# A nanobody against UDP-N-acetylmuramate--L-alanine ligase

A tyrosine in the target's N-terminal loop marks one edge of this site, which continues across hydrophobic strands to a helix. The target is UDP-N-acetylmuramate--L-alanine ligase, possibly a single domain of it, from Candidatus Oscillibacter excrementigallinarum. All structures and outcomes here are computed, not measured in an assay.

Target: MAKELPYKRVVLAFQPHTYSRTAKLFDRFVEELKLADAAIVAEIYAARETNTIGISSGDLCKKVPGSVYCSNLEQVTDRLRAIAQPGDLVLTVGAGDIYRAGEALLKE

Starting nanobody: QVQLVESGGGLVQAGGSLRLSCAASGYTSNLQYMGWFRQAPGKEREGVAAMFFIFDIPLYADSVKGRFTISRDKGKNTVYLQMDSLKPEDTATYYCAAKDKTGFGLSDLHWGQGTQVTVSS

Predicted complex (target, then binder):
């Protein structure tokens, strides 16, 4: 909430949507991820696509020092629990599955 | 150093609209977010709205949600606050603020000079 501004850190949990979109927007995603104080990148949500390109979220992480790759939502939730601090803003962005990781964190 | 210049304040009747703008200049490549705070006489400065440059995510205070809209012109490093359905309670000095990634916590906000918004009944 804006009433709680300013936040100390911005923690981003990001799941890219589809292989083709991730390939197309790759450089844009790298620049977005670099703006966060901590970035967690979940594996690309395939939707109905086959990964003929051979791209993964690990490729994004290689371009963003300090970012963390997670292969599934449980890993995202576990990582968020490990790093969250008072004064953090946690942003969840991307495919709907990433929202569920935020919900799991709240239930604990 | 980042410089912030606000404009767009003024006097308006209740129910009216104003649009504030804040232009950022200087070293802006590490900005994480820009936003608006306001301070009425005798009150503490409070956050109103912010635009997080990470995927252009807006946040709003509950008191302005649905009436105020924050937006961004990425080419000019400018954020706007469209204030609709203004109430006398919105009367305040509005300050633009920005946070970059290289700073530490609260003490690292960059502030504009403030612009007065007065809403008459």
């Amino acid at each position: 909430m804006a009433k709680e501004l300013p936040y100390k850190r911005v923690v981003l949990a990001f799941q890219p949507h589809t292989y083709s979109r991730t390939a197309k927007l790759f450089d844009r995603f790298v620049e977005e991820l670099k703006l966060a104080d901590a970035a967690i990148v979940a594996e690309i949500y395939a939707a109905r696509e086959t990964n003929t390109i051979g791209i993964s979220s690990g490729d994004l992480c290689k371009k963003v020092p300090g970012s963390v790759y997670c292969s599934n939502l449980e890993q995202v939730t576990d990582r968020l629990r490990a790093i969250a601090q008072p004064g953090d803003l946690v942003l969840t962005v991307g495919a709907g599955d990433i929202y569920r990781a935020g919900e799991a964190l709240l239930k604990e | 150093q980042v410089q912030l210049v606000e404009s767009g304040g003024g006097l308006v009747q209740a129910g009216g609209s104003l649009r504030l703008s804040c232009a950022a200049s200087g070293y802006t490549s590490n900005l994480q977010y820009m936003g608006w705070f306001r301070q009425a006489p005798g009150k503490e400065r409070e956050g109103v709205a912010a635009m997080f440059f990470i995927f252009d995510i807006p946040l709003y205070a509950d008191s302005v949600k649905g009436r105020f809209t924050i937006s961004r012109d990425k080419g000019k490093n400018t954020v706007y606050l469209q204030m609709d359905s203004l109430k006398p309670e919105d009367t305040a000095t509005y300050y633009c603020a920005a946070k970059d990634k290289t700073g530490f916590g609260l003490s690292d906000l960059h502030w504009g000079q403030g612009t007065q918004v007065t809403v008459s009944s």

Numbering is sequential along each chain, with no antibody scheme. Residues belong to the nanobody unless marked as the target's. Each mutant is built on, and compared with, the current lead, initially the starting design.

## The target's N-terminal loop and helix end

The first mutant is L31F+F52Y+K99Y, and its predicted affinity worsens. Phe52 rests against target Tyr7, Val10 and Leu89. Tyr52 keeps the latter two and hydrogen-bonds to the target's Tyr7 backbone, while Tyr33 loses its own bond there, so the tyrosines may compete. Positions 31 and 99 remain marginal. Gln32 also loses its bond to the target's Leu35 backbone, and a new salt bridge from Lys101 to target Asp37 apparently cannot compensate.

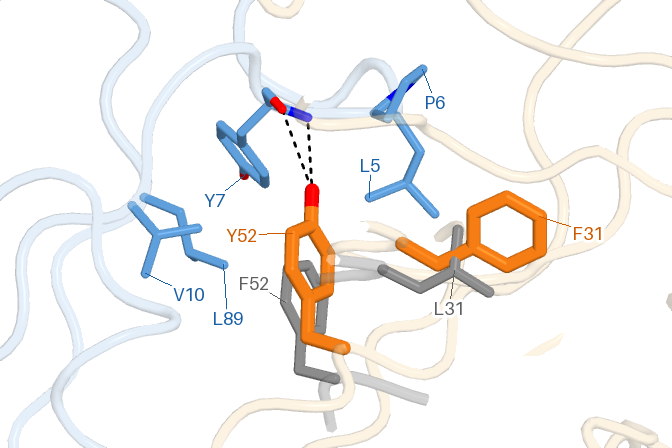
F52Y and L31F near target Tyr7, Val10 and Leu89, with old side chains gray, new ones orange and target residues blue. The close-ups each come from a single predicted structure, whose polar contacts are dashed; only those that persist from model to model count as bonds in the text.

The K101L+L109I mutant is predicted to bind better. Lys101 hydrogen-bonds to the backbone of target Lys34 and Ala36, whereas Leu101 lies against target Leu35, Ala36 and Asp37. Covering this surface with a nonpolar side chain may be worth more than exposed hydrogen bonds, which compete with water. However, position 109 changes too, though it stays on target Pro6, and Tyr33 gains target Val10. This mutant becomes the current lead.

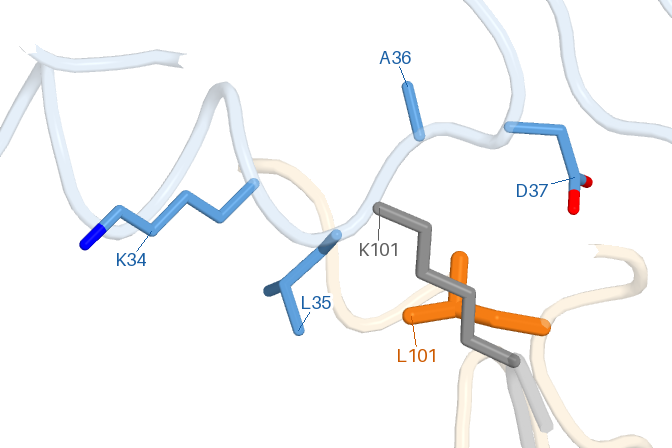
K101L beside target Lys34, Leu35, Ala36 and Asp37.

## CDR2 on the target's strands

If F52Y+I57D+L101W is made, binding is expected to be far worse. The model cannot place this mutant reliably, so only the old contacts offer clues. Asp57 would bring a charge to target Leu91, where isoleucine sits, and Trp101 might crowd the surface around target Leu35. Tyr52, replacing the phenylalanine on target Val10 and Leu89, again accompanies a loss.

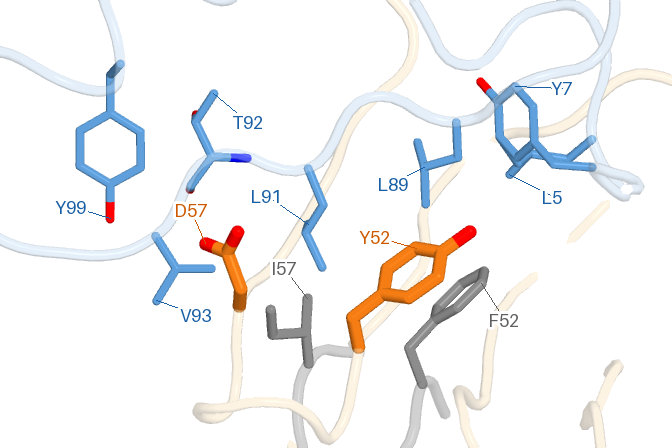
F52Y and I57D near target Tyr7, Leu89, Leu91 and Val93.

In the L31V+F52V+D56N mutant, predicted recognition of the target is better. Val52 only grazes target Leu89 and Leu91, giving up the ring's packing, while Leu59 shifts from target Ala2 to target Leu89. Position 31 still brushes target Leu35, and position 56 has no lasting contact either way. A smaller residue 52 may let its neighbors settle, but the contacts do not clearly explain the gain. All three swaps enter the current lead.

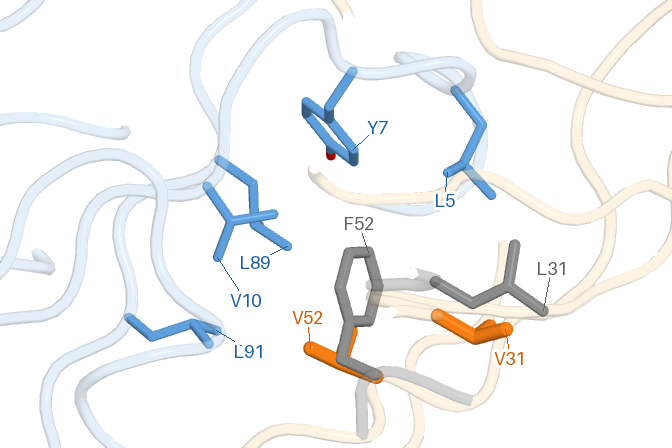
F52V and L31V, with target Val10, Leu89 and Leu91.

Against the current lead, I54T+L101P+L106R has far lower predicted affinity. Ile54 fills a hydrophobic hollow lined by target Val10, Leu12, Leu35, Ala36 and Leu91, and the smaller, polar Thr54 retains only target Leu12. Pro101 loosens the contact with target Asp37, and Arg106 leaves target Pro6. Nonpolar packing thins in several places, so the blame may be shared.

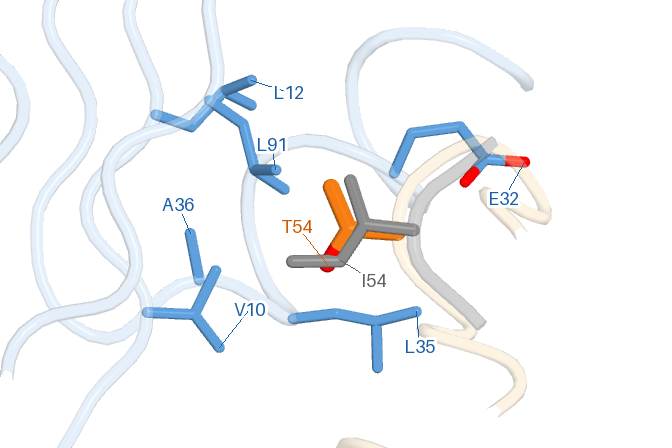
I54T among target Val10, Leu12, Leu35, Ala36 and Leu91.

## Around target Pro6

Next is S107D+I109L, with predicted affinity about maintained. Neither serine nor aspartate at 107 engages the target steadily, and leucine at 109 covers target Pro6 as isoleucine does. Proline's nonpolar ring seems to accept either isomer. Asp62 picks up target Met1 without evident benefit, and the current lead stays.

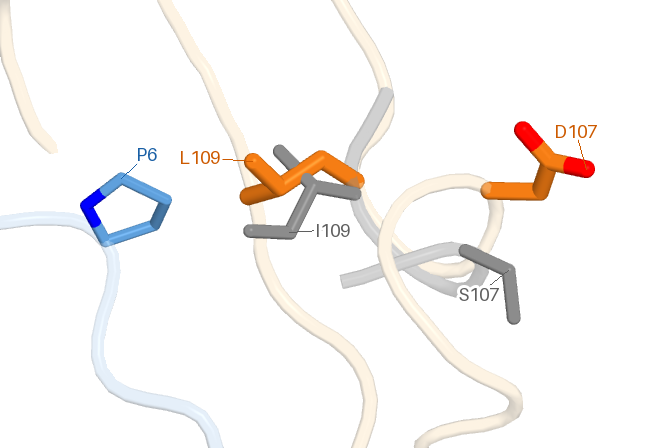
I109L and S107D, with target Pro6.

The Y33W+L59G mutant binds far worse, according to the prediction. Tyr33 packs against target Leu5 and Val10 and hydrogen-bonds to the target's Tyr7 backbone. Trp33 lies along target Leu5, Pro6 and Tyr7, but lacks the hydroxyl and loses that bond. Gly59 has no side chain to cover target Leu89, and Leu101 slips off target Asp37. Either swap could be costly.

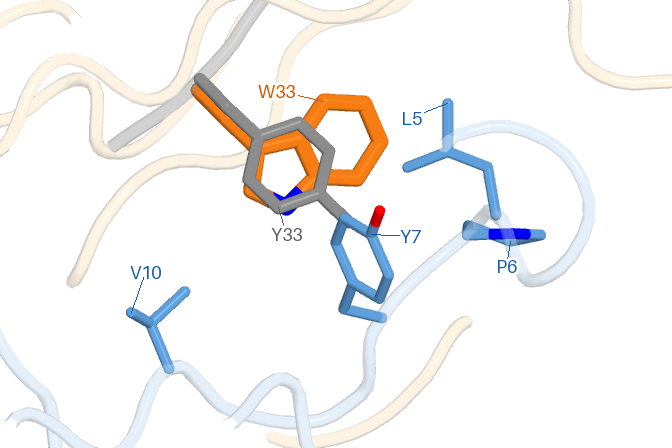
Y33W beside target Leu5, Pro6, Tyr7 and Val10.

## The pockets between helix and strands

With Y33L+F55V, the nanobody is expected to bind far worse. No dependable complex emerges. In the current lead, Phe55 nestles among target Phe14, Phe29, Glu32 and Val93, and its backbone hydrogen-bonds to target Glu32. Valine is probably too short for this partly aromatic pocket, while Leu33 cannot supply the tyrosine's hydrogen bond.

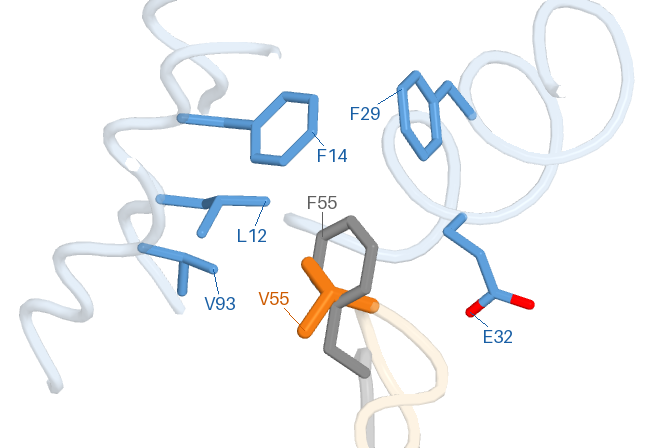
F55V near target Phe14, Phe29, Glu32 and Val93.

For I54K+L101S, modelled recognition is far poorer. The binding position is left unresolved. Lys54 would put a charge into isoleucine's hollow around target Val10 and Leu12, and shedding water to do so is generally expensive. Ser101 also offers less surface to target Asp37 than leucine does.

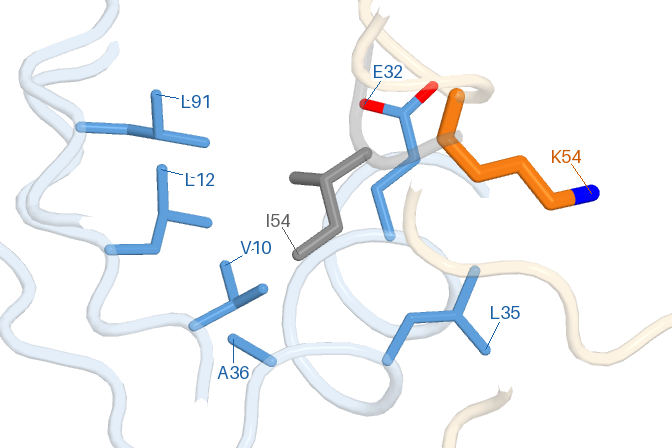
I54K among target Val10, Leu12, Leu35 and Leu91.

## CDR3 beside target Lys8

Relative to the current lead, K99M+G105L has far lower computed affinity. This mutant finds no convincing placement. Beforehand, Lys99 lies along target Lys8 and Gly105 just skims it. Methionine removes the amino group, and leucine may crowd the spot or restrict a turn that glycine allows, but such modest contacts do not account for so large a loss.

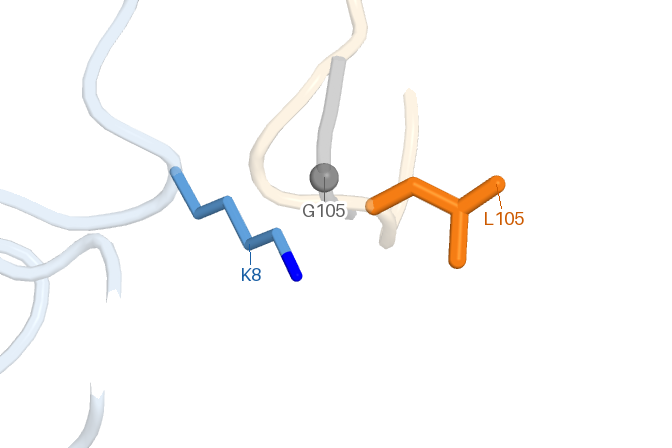
G105L near target Lys8, with the mutant laid onto the earlier design's pose.

## The tip of CDR2 and the flanking loops

Next comes I54W+F55N+I57L, and predicted affinity worsens greatly. Its arrangement on the target is uncertain. Tryptophan may overfill the Ile54 hollow, while asparagine puts a small polar group where Phe55 meets target Phe14 and Phe29. Leu57 is a milder change from the isoleucine on target Leu91, though its effect cannot be separated.

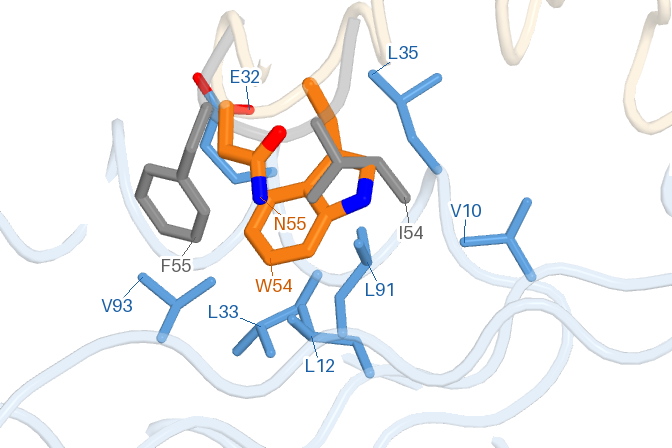
I54W and F55N near target Leu12, Glu32, Leu35 and Val93, with the mutant laid onto the earlier design's pose.

The S29A+F55Y+G105S mutant is predicted to bind worse. Tyr55 preserves most of the phenylalanine's contacts, including the backbone bond, but loses target Phe29, and Ile54 loses target Val10. The extra hydroxyl may nudge the loop out of its seat. Position 29 still only brushes target Leu35, while Ser105 gives up glycine's faint contact with target Lys8.

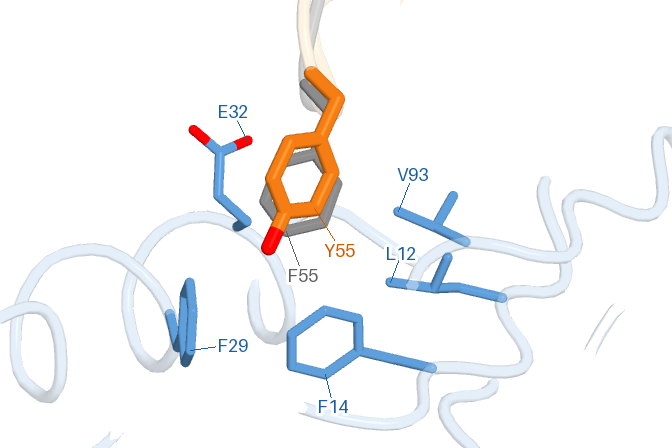
F55Y beside target Phe14, Phe29, Glu32 and Val93.

Making I54L+F55H+I109L is expected to leave binding far worse. The model settles on no trustworthy complex. Leu109 has already been tolerated on target Pro6, so suspicion falls on CDR2. Histidine is smaller and more polar than the phenylalanine facing target Phe14 and Phe29, and leucine branches differently from the isoleucine in the adjacent hollow.

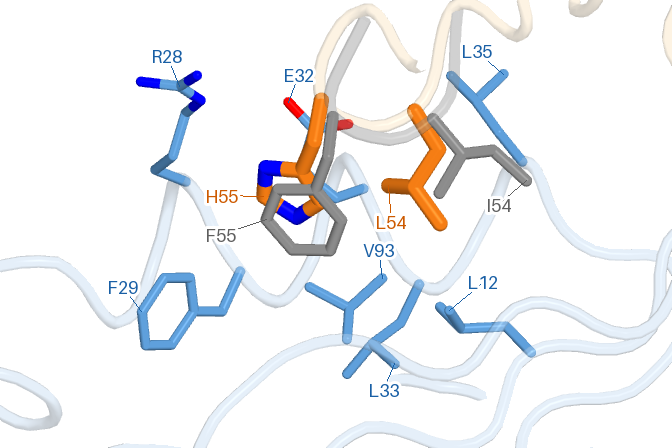
I54L and F55H near target Leu12, Phe29, Glu32 and Leu35, with the mutant laid onto the earlier design's pose.

In the I54L+L101A+L106Y mutant, computed recognition is poorer. Leu54 keeps most of the hollow but misses target Val10, as does Tyr33 now. Ala101 loses target Asp37 and only skims target Leu35. Tyr106 extends from target Pro6 to target Tyr7 and Lys8, yet more contact at the rim apparently does not repay looser packing elsewhere.

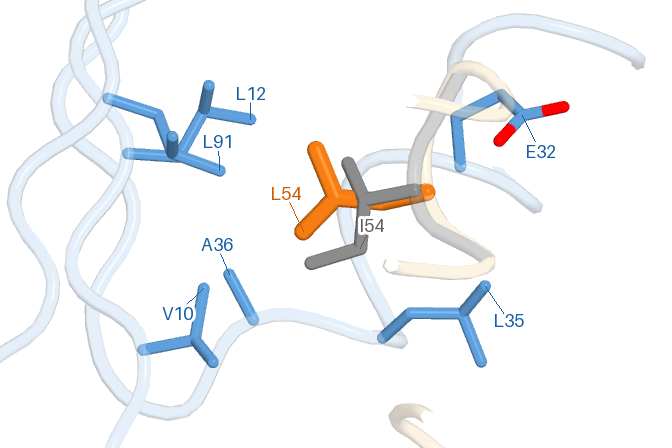
I54L among target Val10, Leu12, Leu35, Ala36 and Leu91.

Compared with the current lead, N30R+F55L+G105P has far lower predicted affinity. Where Asn30 merely grazes target Leu35, Arg30 packs against it and adds a salt bridge and a backbone hydrogen bond with target Glu31. Leu55, however, loses target Phe14 and Phe29. Pro105 leaves target Lys8, Ile57 leaves target Leu91, and Leu101 leaves target Asp37. The new polar contacts seem a poor exchange for this packing.

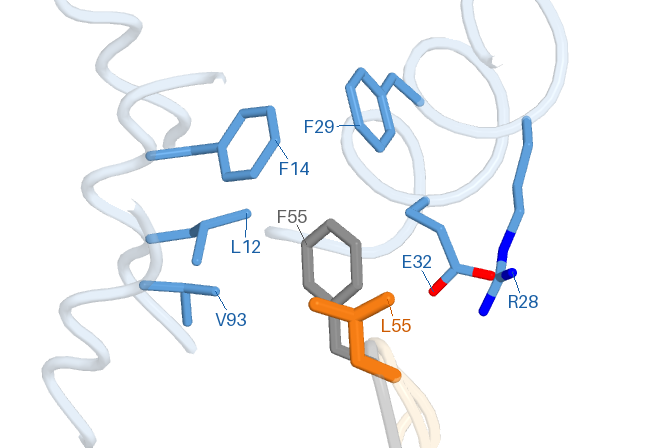
F55L near target Phe14, Phe29, Glu32 and Val93.

## CDR2 around target Leu91

Next is I57T+D100S+I109L, and predicted affinity improves. Thr57 touches target Leu91 more lightly than isoleucine does, position 100 has no stable contact before or after, and position 109 stays on target Pro6. These contacts leave the gain unexplained. The earlier tolerance of Leu109 points tentatively to the other swaps, and removing the charge at 100 might affect the CDR3 conformation. This mutant becomes the current lead.

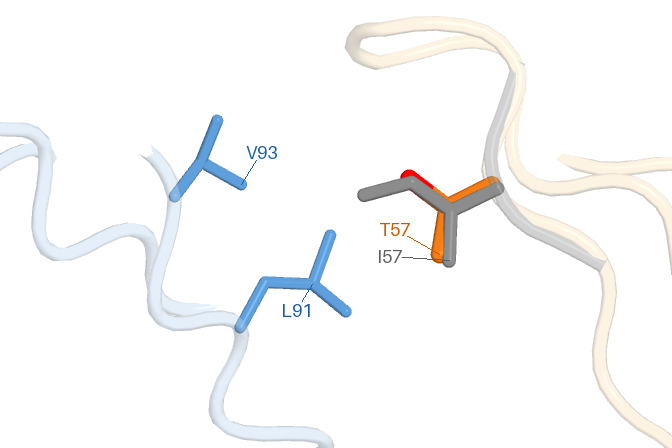
I57T beside target Leu91 and Val93.

The A50I+V52I+I54V mutant is predicted to bind far worse. Ile50 adds target Tyr7 to alanine's contact with target Leu5, and Ile52 packs against target Val10 and Leu89 where valine has little contact. Meanwhile, the shorter Val54 loses target Val10, and Tyr33 loses target Leu5. Added bulk at 50 and 52 may displace neighbors while the hollow goes underfilled.

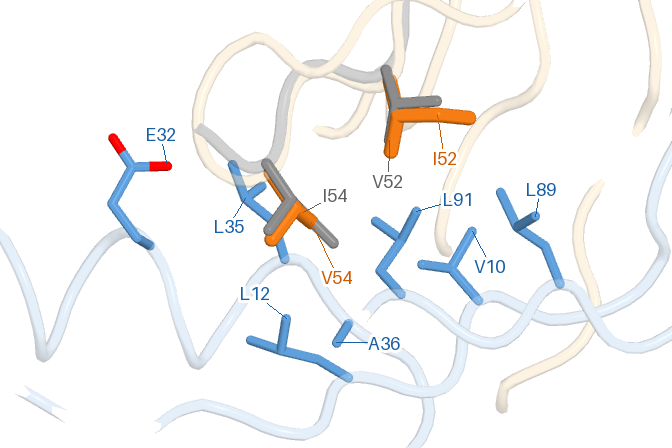
I54V and V52I near target Val10, Leu12, Leu89 and Leu91.

## The whole interface

The best design overall carries L31V+F52V+D56N+I57T+D100S+K101L, with position 109 back at leucine. It is predicted to bind far better than the start, and its interface is modelled with confidence.

Final nanobody: QVQLVESGGGLVQAGGSLRLSCAASGYTSNVQYMGWFRQAPGKEREGVAAMVFIFNTPLYADSVKGRFTISRDKGKNTVYLQMDSLKPEDTATYYCAAKSLTGFGLSDLHWGQGTQVTVSS

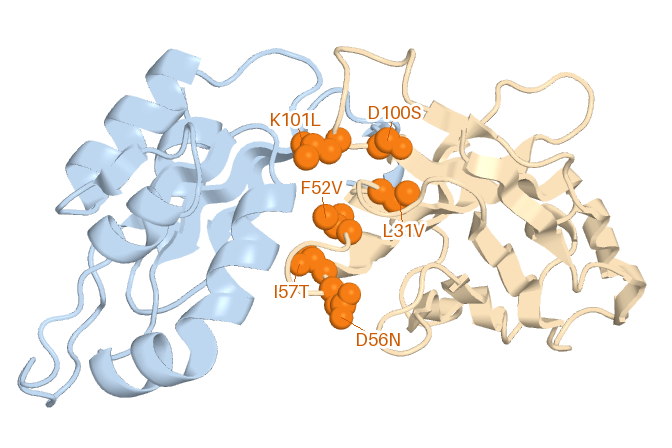
The final complex, with the target pale blue, the nanobody pale orange and side chains that differ from the start as orange spheres.

The predictions favor a snug hydrophobic CDR2 tip: isoleucine at 54 between the target's strands and helix end, and phenylalanine at 55 against target Phe14 and Phe29. Every mutant altering either fares worse, although each carries other swaps too.

Around that core, the favored design uses the polar groups of Gln32 to bond to the target's Leu35 backbone and Asp37, and Tyr33 to reach the target's Tyr7 backbone. Ala50 and Phe37 cover target Leu5, Leu59 covers target Leu89, and Lys99 meets target Lys8. Leucine suits 101 beside target Leu35 and Asp37, and 106 on target Pro6, while 109 takes leucine or isoleucine. Modest, uncharged side chains suffice at 52 and 57.

The predictions argue against charge, polarity or altered shape at 54 and 55, extra bulk at 50 and 52, replacing Gly105, and trading core packing for new contacts at the rim.